# Substitutions in a minibinder directed at a DUF3558 domain-containing protein

The target is a DUF3558 domain-containing protein with the sequence: MSSWKRAMLAAVSGVALLGALGCSPSGSGDTSDSPSATQASGGKSLESLDPCTMLSEAELKSFGLELPGEPTEDLPWSPGCYYEGDPITLTLFKDTRNTVSSNAEKSTWAEFERLQVNGRSGARTITKGATQARICNVMFDAGDGLIQVQATESRLPESVDECAKALEIAKKVEPNVPEPA

The starting minibinder, which serves as the first baseline, is: ERFKMREYKKKYKNLSKNPTTKELGEAMLEIVKEAKGKGDYYAIMFLRSFLPRPEIYDDEQFDLVVEAVDYLDEGNIEKVIELAEKVIKANQ

In silico complex, binder last:
Amino acid sequence: MSSWKRAMLAAVSGVALLGALGCSPSGSGDTSDSPSATQASGGKSLESLDPCTMLSEAELKSFGLELPGEPTEDLPWSPGCYYEGDPITLTLFKDTRNTVSSNAEKSTWAEFERLQVNGRSGARTITKGATQARICNVMFDAGDGLIQVQATESRLPESVDECAKALEIAKKVEPNVPEPA
Amino acid sequence: ERFKMREYKKKYKNLSKNPTTKELGEAMLEIVKEAKGKGDYYAIMFLRSFLPRPEIYDDEQFDLVVEAVDYLDEGNIEKVIELAEKVIKANQ
């Protein structure tokens, strides 16, 4: 049972993918066109945070991560910092539009488990399709939004618990980012 | 062996910024064919890099990446090639 073979493989190849799986987020609160105006102006401390400064060099190296981090901005409201590494790669995101609670409503998660990160409201999440891809997120509220710690195992065969790593790293990041509003 | 994501991020930087479905299929095909000479490991790690931010992709693109990664996890690189070619043809 060490292989990732899942029952889903056969269904994916033979189906009209759009019809069966494409229905997901249209029914849930797709509010990306709505401004995140519910955040108070006083809770804007995430705006100036550079994701590449959320961990020290010593902390990064202790997780097997290489320097320097690479800034990313795949989503304008959620810039991040990417680190190559062994046994994991890591991306640290800030997100100025979403909270842990708003993420709980999204249909993109295969797993969404509430937890606390040093007392902050948080969650451990796995995106649909990522259960076999060895990608795990831990997110927690910060400022008007959240921080998301994404750990991916960088080796095959599997050698590390990427969810445990994401949680461990999130606990190190938490003191360095704004308090939740 | 460890995957060197930085080279692929540079080459395919536009895939993380609102790609077309055709562009995604073309990149997928190129990477998988290149990886055949180096092992499936590189294709797996590259395609996994697209899963973290589902908000970048529409539902069709997200499902495409999920399907491709599932085939690669089974060692079925030929299915990924078929999938990519079908996608490119459908989006001419």
């Amino acid at each position: 049972m060490s292989s990732w073979k899942r029952a889903m493989l056969a269904a994916v190849s033979g189906v009209a993918l759009l019809g069966a799986l494409g229905c997901s987020p249209s029914g849930s609160g797709d509010t990306s066109d709505s401004p995140s105006a519910t955040q108070a102006s006083g809770g804007k401390s995430l705006e100036s945070l550079d994701p590449c400064t959320m961990l020290s060099e010593a902390e990064l190296k202790s997780f097997g991560l290489e320097l320097p981090g690479e800034p990313t901005e795949d989503l304008p409201w959620s810039p991040g910092c990417y680190y190559e590494g062994d046994p994991i790669t890591l991306t640290l995101f800030k997100d100025t539009r979403n909270t842990v609670s708003s993420n709980a409503e999204k249909s993109t998660w295969a797993e969404f488990e509430r937890l606390q990160v040093n007392g902050r409201s948080g969650a451990r999440t796995i995106t649909k399709g990522a259960t076999q891809a060895r990608i795990c997120n831990v997110m927690f509220d910060a400022g008007d939004g959240l921080i998301q710690v994404q750990a991916t195992e960088s080796r095959l065969p599997e050698s590390v618990d990427e969810c445990a790593k994401a949680l461990e790293i999130a606990k190190k990041v938490e003191p360095n980012v704004p308090e939740p509003a | 062996e460890r995957f060197k994501m930085r080279e692929y991020k540079k080459k395919y930087k536009n895939l993380s910024k609102n790609p077309t479905t055709k562009e995604l299929g073309e990149a997928m095909l190129e990477i998988v064919k290149e990886a055949k000479g180096k092992g499936d490991y590189y294709a797996i790690m590259f395609l996994r890099s697209f899963l973290p931010r589902p908000e970048i992709y529409d539902d069709e693109q997200f499902d495409l990446v999920v399907e491709a990664v599932d085939y690669l996890d089974e060692g079925n690189i030929e299915k990924v090639i078929e999938l990519a070619e079908k996608v490119i043809k459908a989006n001419q």

Every structure and every effect on binding described here is computed, not measured.

1. Glu55Ile, in the binder loop after helix 3, and Asp63Ile, in helix 4, are together predicted to impair binding. In the baseline, Glu55 rests against target Leu75 and forms a salt bridge with target Lys106, while Asp63 has no consistent partner. The candidate cannot be placed reliably on the target. Loss of the charge pair is a plausible cause, although the two substitutions are not separated.

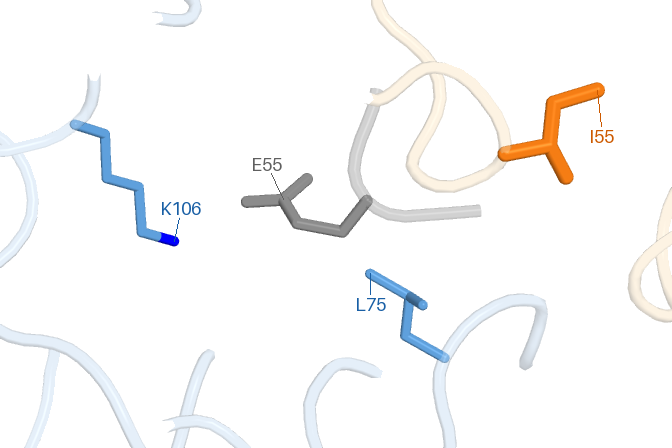
Glu55Ile laid onto the baseline pose near target Leu75 and Lys106, with the old side chain gray, the new one orange and target residues blue. Each close-up shows one of several predicted models, with close polar atoms joined by dashes; some don't hold up in repeat predictions, and the text doesn't count them.

2. Arg53Tyr, alone in the same binder loop, ranks worse. Arg53 hydrogen-bonds to target Ser78 and lies against target Phe93, whereas the tyrosine candidate has no dependable pose. An aromatic ring might suit Phe93, but it presumably cannot reproduce the flexible reach and hydrogen bonding of arginine.

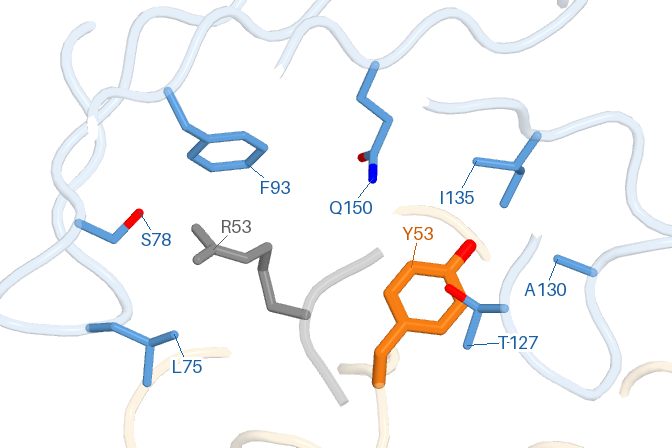
Arg53Tyr laid onto the baseline pose, among target residues including Leu75, Ser78 and Phe93.

3. Lys9Tyr in helix 1, with Glu60Ser and Val66Gln in helix 4, leaves predicted binding about the same, and the baseline is retained. Binder Lys9 originally meets target Tyr82, and binder Val66 meets target Gly129. The candidate adopts a different pose, in which Tyr9 has no steady partner and Gln66 only grazes target Leu9. Binder position 60 is unengaged in either model. Because the poses differ, the tie says little about the individual side chains.

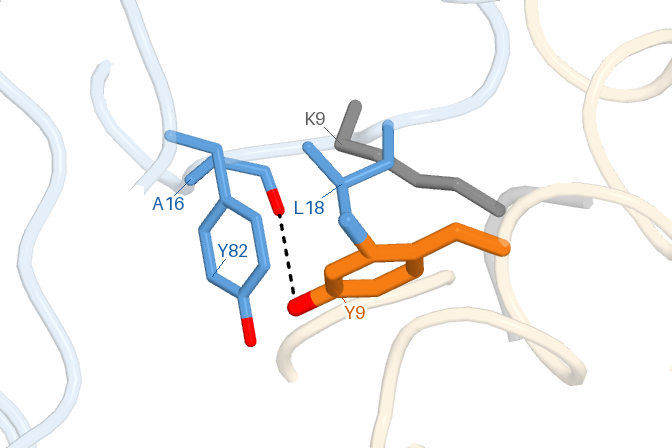
Lys9Tyr with the old binder laid onto the new pose, showing target Ala16, Leu18 and Tyr82.

4. The combination of Arg6His in helix 1, Arg53Asp in the loop and Glu74Trp in helix 4 is computed to be unfavorable. Binder Arg6 forms a salt bridge with target Glu70, hydrogen-bonds to the backbone of target Pro68, and bonds through its own backbone to target Glu84. Histidine is shorter and mostly neutral, so it probably suits this acidic patch less well. Aspartate reverses the charge at binder position 53, while binder Glu74 has no regular contact to lose. No trustworthy pose emerges to show which change matters most.

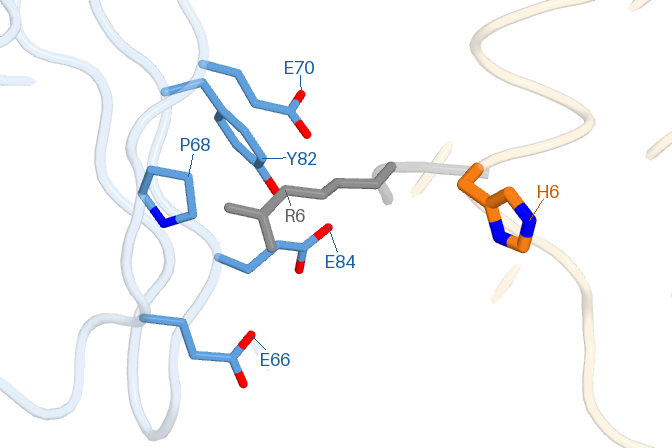
Arg6His laid onto the baseline pose, with target Glu66, Pro68, Glu70, Tyr82 and Glu84.

5. A candidate bearing Lys9Phe in helix 1, Met45His in helix 3 and Ile56Arg in the loop probably ranks worse. In the baseline, Lys9 touches target Tyr82, Met45 touches target Ser154, and Ile56 sits against target Asp74 and Leu75. Exchanging nonpolar side chains for polar ones at positions 45 and 56 may disturb this packing, but the new placement is too uncertain to tell.

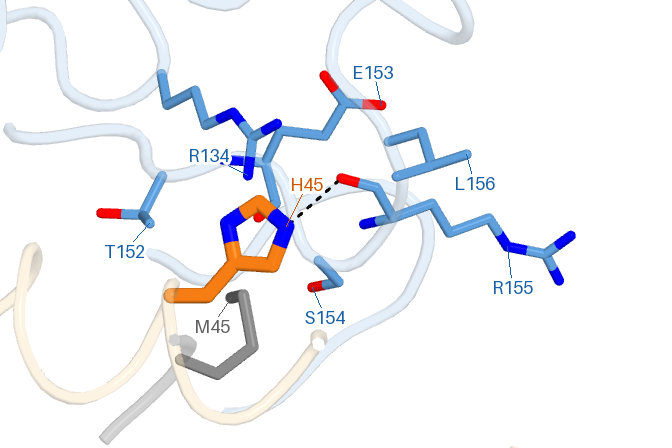
Met45His beside target Arg134 and the segment from Thr152 to Leu156.

6. Val69Ser, in helix 4, is predicted to improve binding greatly and becomes the baseline. Valine only brushes target Ala133, whereas serine settles against target Gly129 and hydrogen-bonds to its backbone. Glycine leaves the main chain accessible, which plausibly favors a small polar neighbor. The binder's N-terminus also gains contacts: Glu1 pairs backbone to backbone with target Leu156, and Arg2 bonds to the backbone of target Gly85 and touches target Ser154. The benefit may therefore reflect better overall seating as well as the local bond.

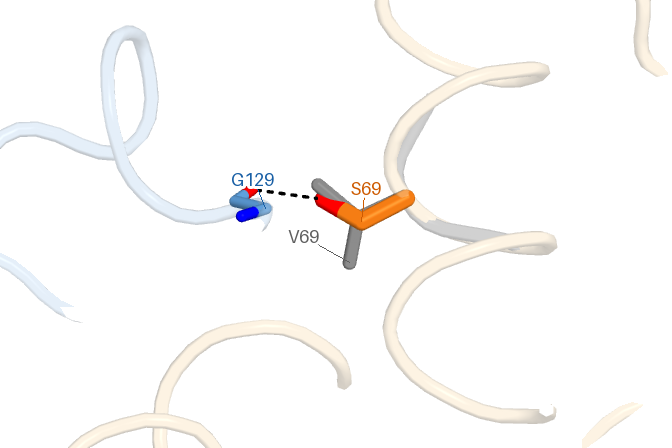
Val69Ser and target Gly129, with the old binder laid onto the new pose.

7. Met45Tyr, in helix 3, ranks worse than this new baseline. Methionine makes only glancing contact with target Thr152 and Glu153. Tyrosine reaches target Arg134 and Leu156, and the binder shifts. The rigid ring may be accommodated at the expense of the fit elsewhere, a reading consistent with the earlier histidine candidate.

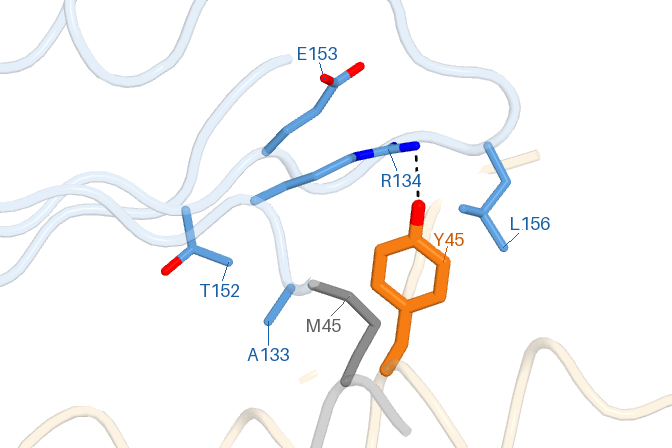
Met45Tyr with target Ala133, Arg134, Thr152, Glu153 and Leu156.

8. Phe3Met near the N-terminus, Arg48His in helix 3 and Asp70Glu in helix 4 are jointly predicted to impair binding. Phe3 shares a main-chain hydrogen bond with target Ser154, but Met3 has no lasting contact. Arg48 bonds to the backbone of target Gln132 and lies along target Ala133 and Ile135; His48 touches target Thr127, Ala130 and Ile135 without that bond. Binder position 70 exchanges a marginal contact with target Gly129 for packing against target Trp4. Among other losses, binder Glu1 releases target Leu156, so reduced bonding to the target's main chain is a reasonable explanation.

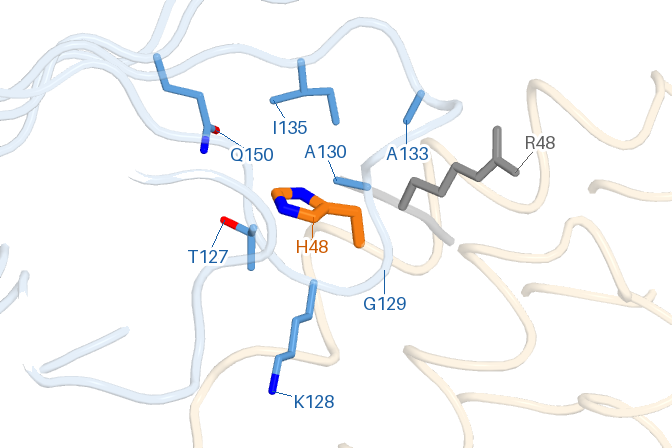
Arg48His among target residues including Thr127, Ala130, Ala133 and Ile135.

9. With Arg6Met in helix 1 and Arg53Ala and Pro54Ala in the loop, the candidate ranks far worse. In the baseline, Arg6 forms salt bridges with target Glu66 and Glu70, Arg53 engages target Ser78 and Phe93, and Pro54 rests on target Thr108. No reliable complex is obtained. Removing charge from helix 1 while truncating the loop probably undermines separate parts of the interface at once.

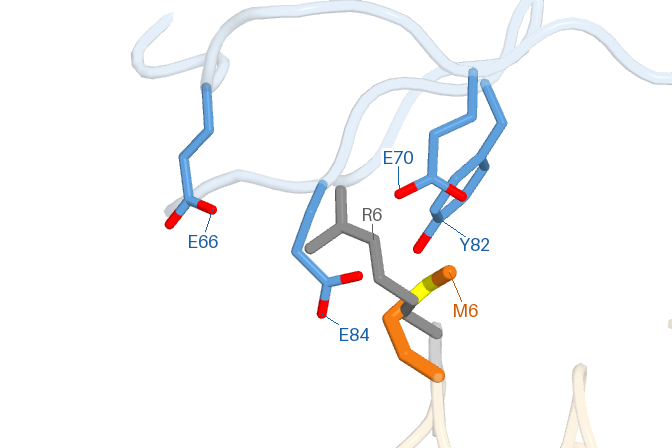
Arg6Met laid onto the baseline pose, with target Glu66, Glu70, Tyr82 and Glu84.

10. Leu47Val and Pro52Ser, both in helix 3, are computed to be favorable and are carried forward. Leu47 has no steady partner, but the shorter valine fits against target Ala130 and Ala133. Pro52 lies against target Ile135 and Gln150, whereas Ser52 hydrogen-bonds to Gln150 through its own backbone. Replacing proline frees an amide NH and relaxes the main chain, which may permit this bond. Elsewhere, binder Arg2 gains contact with target Arg155, and binder Arg6 loses its backbone bond to target Glu84. Neither substitution can be credited alone.

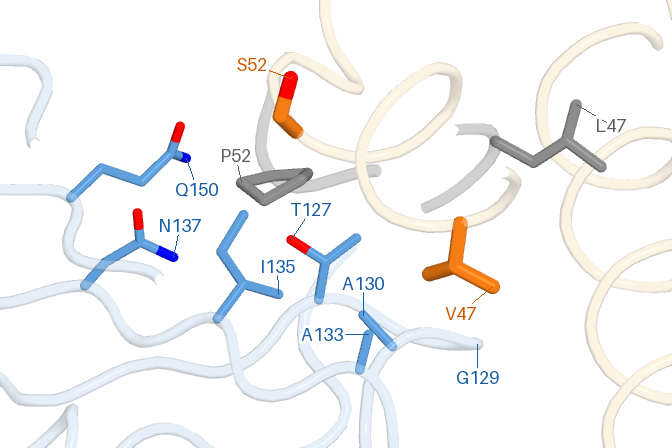
Pro52Ser and Leu47Val with target residues including Ala130, Ala133, Ile135 and Gln150.

11. The single loop substitution Glu55Phe is predicted to impair binding severely. Glutamate contacts target Leu75 and pairs with target Lys106, while phenylalanine finds no stable partner. The pose moves: binder Arg53 gains a salt bridge with target Asp74, but binder Arg2 leaves target Arg155 and binder Arg48 loses its bond to the backbone of target Ala133. Together with the isoleucine candidate, this suggests that hydrophobicity cannot replace negative charge at position 55.

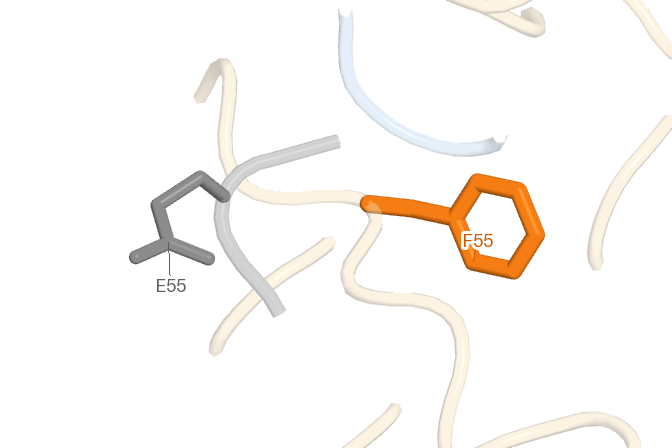
Glu55Phe, with the old binder laid onto the new pose.

12. Glu1Trp at the N-terminus, Arg6Tyr in helix 1 and Arg48Met in helix 3 together rank far worse. In the baseline, Glu1 pairs with the main chain of target Leu156, Arg6 forms salt bridges with target Glu70 and Glu84, and Arg48 bonds to the backbones of target Ala133, Arg134 and Glu153. The candidate's position is unresolved. Tyrosine lacks arginine's charge and methionine its side-chain hydrogen-bond donors, so either loss could contribute, as could the bulk of tryptophan.

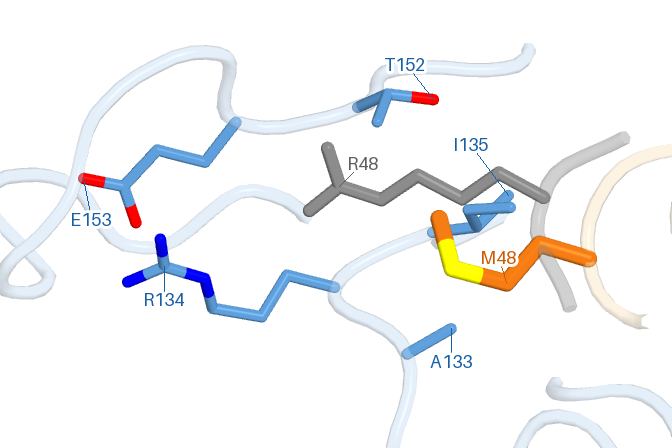
Arg48Met with target Ala133, Arg134, Ile135, Thr152 and Glu153.

13. Pairing Arg53Phe in the loop with Phe62Leu in helix 4 is computed to be strongly unfavorable. Phe53 still meets target Phe93 and also touches target Asp74 and Leu75, but it lacks arginine's hydrogen bonds to the side chain and backbone of target Ser78. Binder Phe62 spans target Thr108, Thr127 and Lys128, none of which leucine holds steadily. Binder Ser52 also loses its bond to target Gln150. A new contact between binder Met5 and target Tyr82 apparently does not compensate.

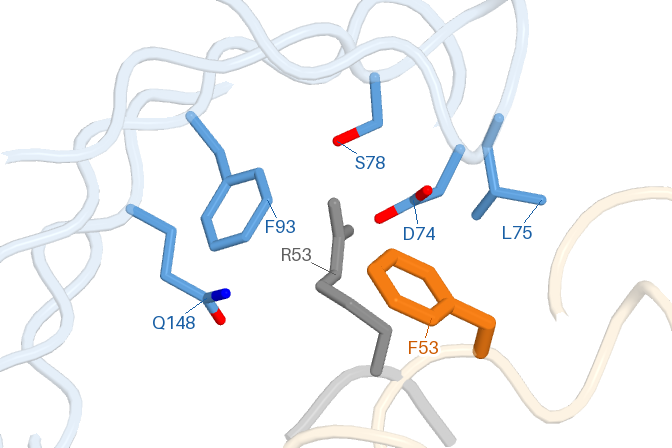
Arg53Phe with target Asp74, Leu75, Ser78, Phe93 and Gln148.

14. Glu1Lys at the N-terminus, combined with Phe62Ala in helix 4, ranks far worse. Lys1 preserves the main-chain bond to target Leu156, whereas Ala62 gives up the packing of the aromatic ring. The binder shifts and gains some contacts, including its Tyr42 against target Leu156, but Arg48 loses its bond to target Ala133, and Arg2 and Leu51 leave target Arg155 and Gly129, respectively. Removal of Phe62, shared with the preceding candidate, is the likelier cause, though the charge reversal may also matter.

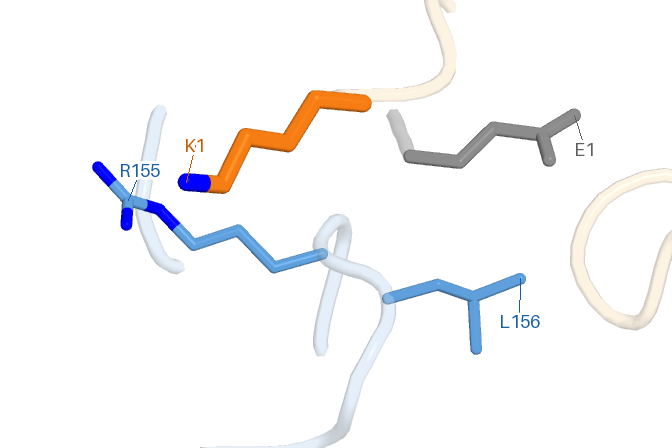
Glu1Lys beside target Arg155 and Leu156.

15. Arg2His near the N-terminus, Arg6Lys in helix 1 and Leu51Gln in helix 3 are predicted to impair binding. Arg2 forms salt bridges with target Glu66 and Glu84; His2 instead touches target Asp86 and hydrogen-bonds to target Ser154. Lys6 stays against target Glu84 but lacks arginine's salt bridges, suggesting that positive charge alone is insufficient. Binder position 51 moves from target Gly129 to Ala130 and bonds to the backbone of target Lys128, while binder Ser69 loses its bond to Gly129. The new hydrogen bonds seem a poor exchange for the charge pairs.

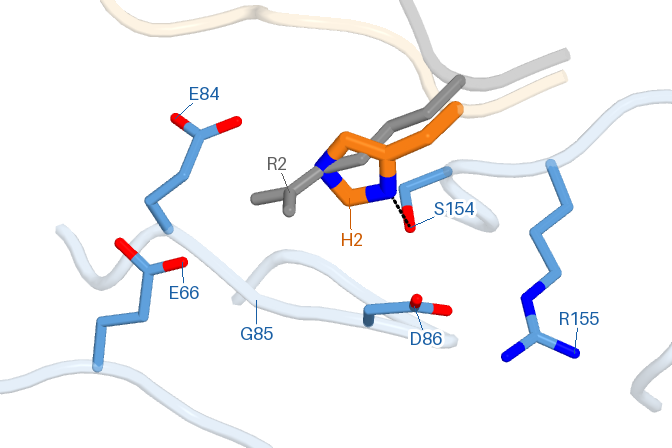
Arg2His with target Glu66, Glu84, Gly85, Asp86, Ser154 and Arg155.

16. A candidate with Arg2Lys near the N-terminus and Arg53Pro and Ile56Met in the loop is computed to be highly unfavorable. Lys2 only skims the target, without arginine's salt bridges or its bond to target Gly85. Pro53 touches target Leu75 in place of Ser78 and Phe93, while Met56 keeps isoleucine's contact with Leu75. The pose shifts, and binder Arg48 and Ser52 lose their bonds to target Ala133 and Gln150, respectively. The contacts point to the arginine replacements without distinguishing between them.

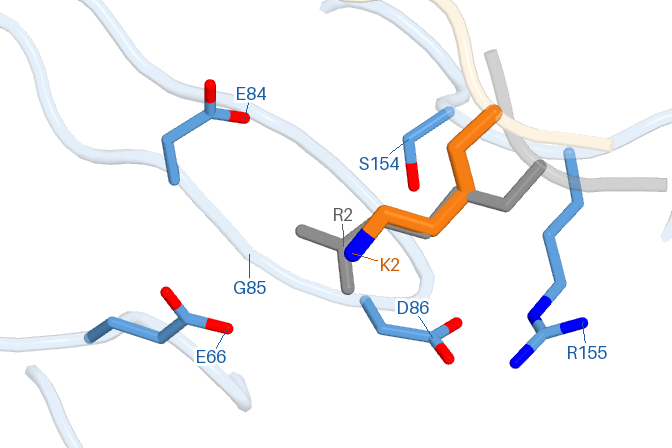
Arg2Lys among target residues including Glu66, Glu84, Gly85 and Arg155.

17. Leu51Met in helix 3, Glu55Asp in the loop and Asp73Gln in helix 4 together rank better and are retained. Met51 lies against target Ala130, where leucine meets target Gly129. Asp55 keeps the contact with target Leu75 and the salt bridge with target Lys106, despite approaching the like charge of target Asp95. Gln73 preserves aspartate's contact with target Gln132 and adds hydrogen bonds to the backbones of target Gly129 and Gln132. Its longer side chain carries an amide donor, which may offset the loss of the bond from binder Ser69 to Gly129, although no substitution is isolated here.

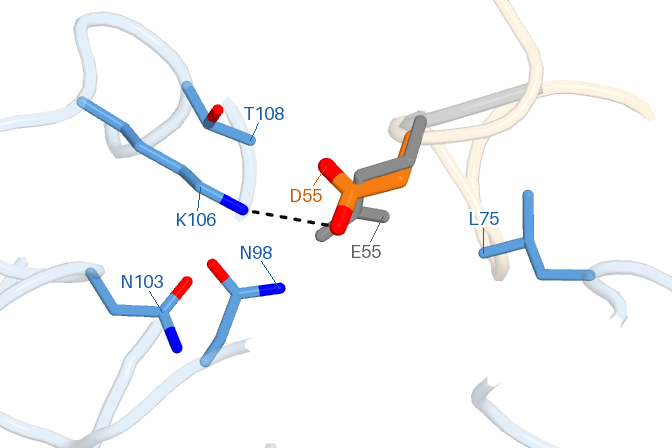
Glu55Asp with target Leu75, Asn98, Asn103, Lys106 and Thr108.

Candidate 17 is the best design overall. It carries Leu47Val, Leu51Met, Pro52Ser, Glu55Asp, Val69Ser and Asp73Gln, ranks far better than the starting design, and has a confidently predicted interface.

Its sequence is: ERFKMREYKKKYKNLSKNPTTKELGEAMLEIVKEAKGKGDYYAIMFVRSFMSRPDIYDDEQFDLVVEASDYLQEGNIEKVIELAEKVIKANQ

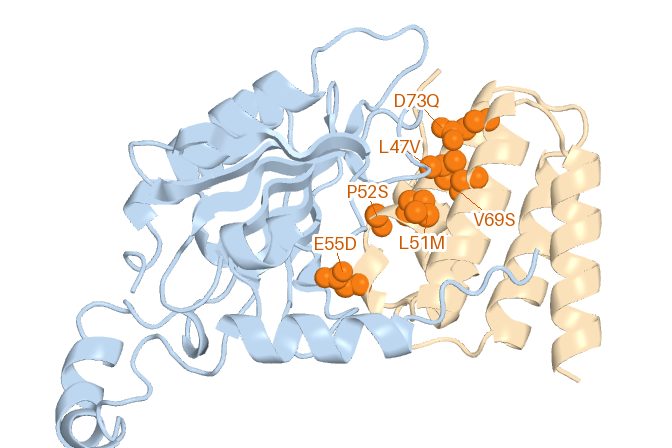
The whole final complex, with the target pale blue, the binder pale orange and the side chains that differ from the start shown as orange spheres.

Against this target, the predictions favor arginine at binder positions 2 and 6, facing the acidic patch of target Glu66, Glu70 and Glu84. They also favor arginine at 48, bonding to the target backbone at Ala133 and Glu153, and at 53, joining target Ser78 and Phe93. Binder position 55 is best served by an acidic side chain near target Lys106, and position 62 by phenylalanine across target Thr108, Thr127 and Lys128. Along the target loop from Gly129 to Ala133, the preferred binder residues are a small polar serine at 69, an amide at 73 and nonpolar side chains at 47 and 51. Binder positions 1, 3 and 52 contribute main-chain hydrogen bonds.

The predictions disfavor hydrophobic residues at binder position 55, a bulky ring at 45, smaller side chains at 62, and replacement of the interface arginines, even by lysine at 2 or 6. Single substitutions support the preferences at 45, 53, 55 and 69; the others are inferred from combined changes and their modelled contacts.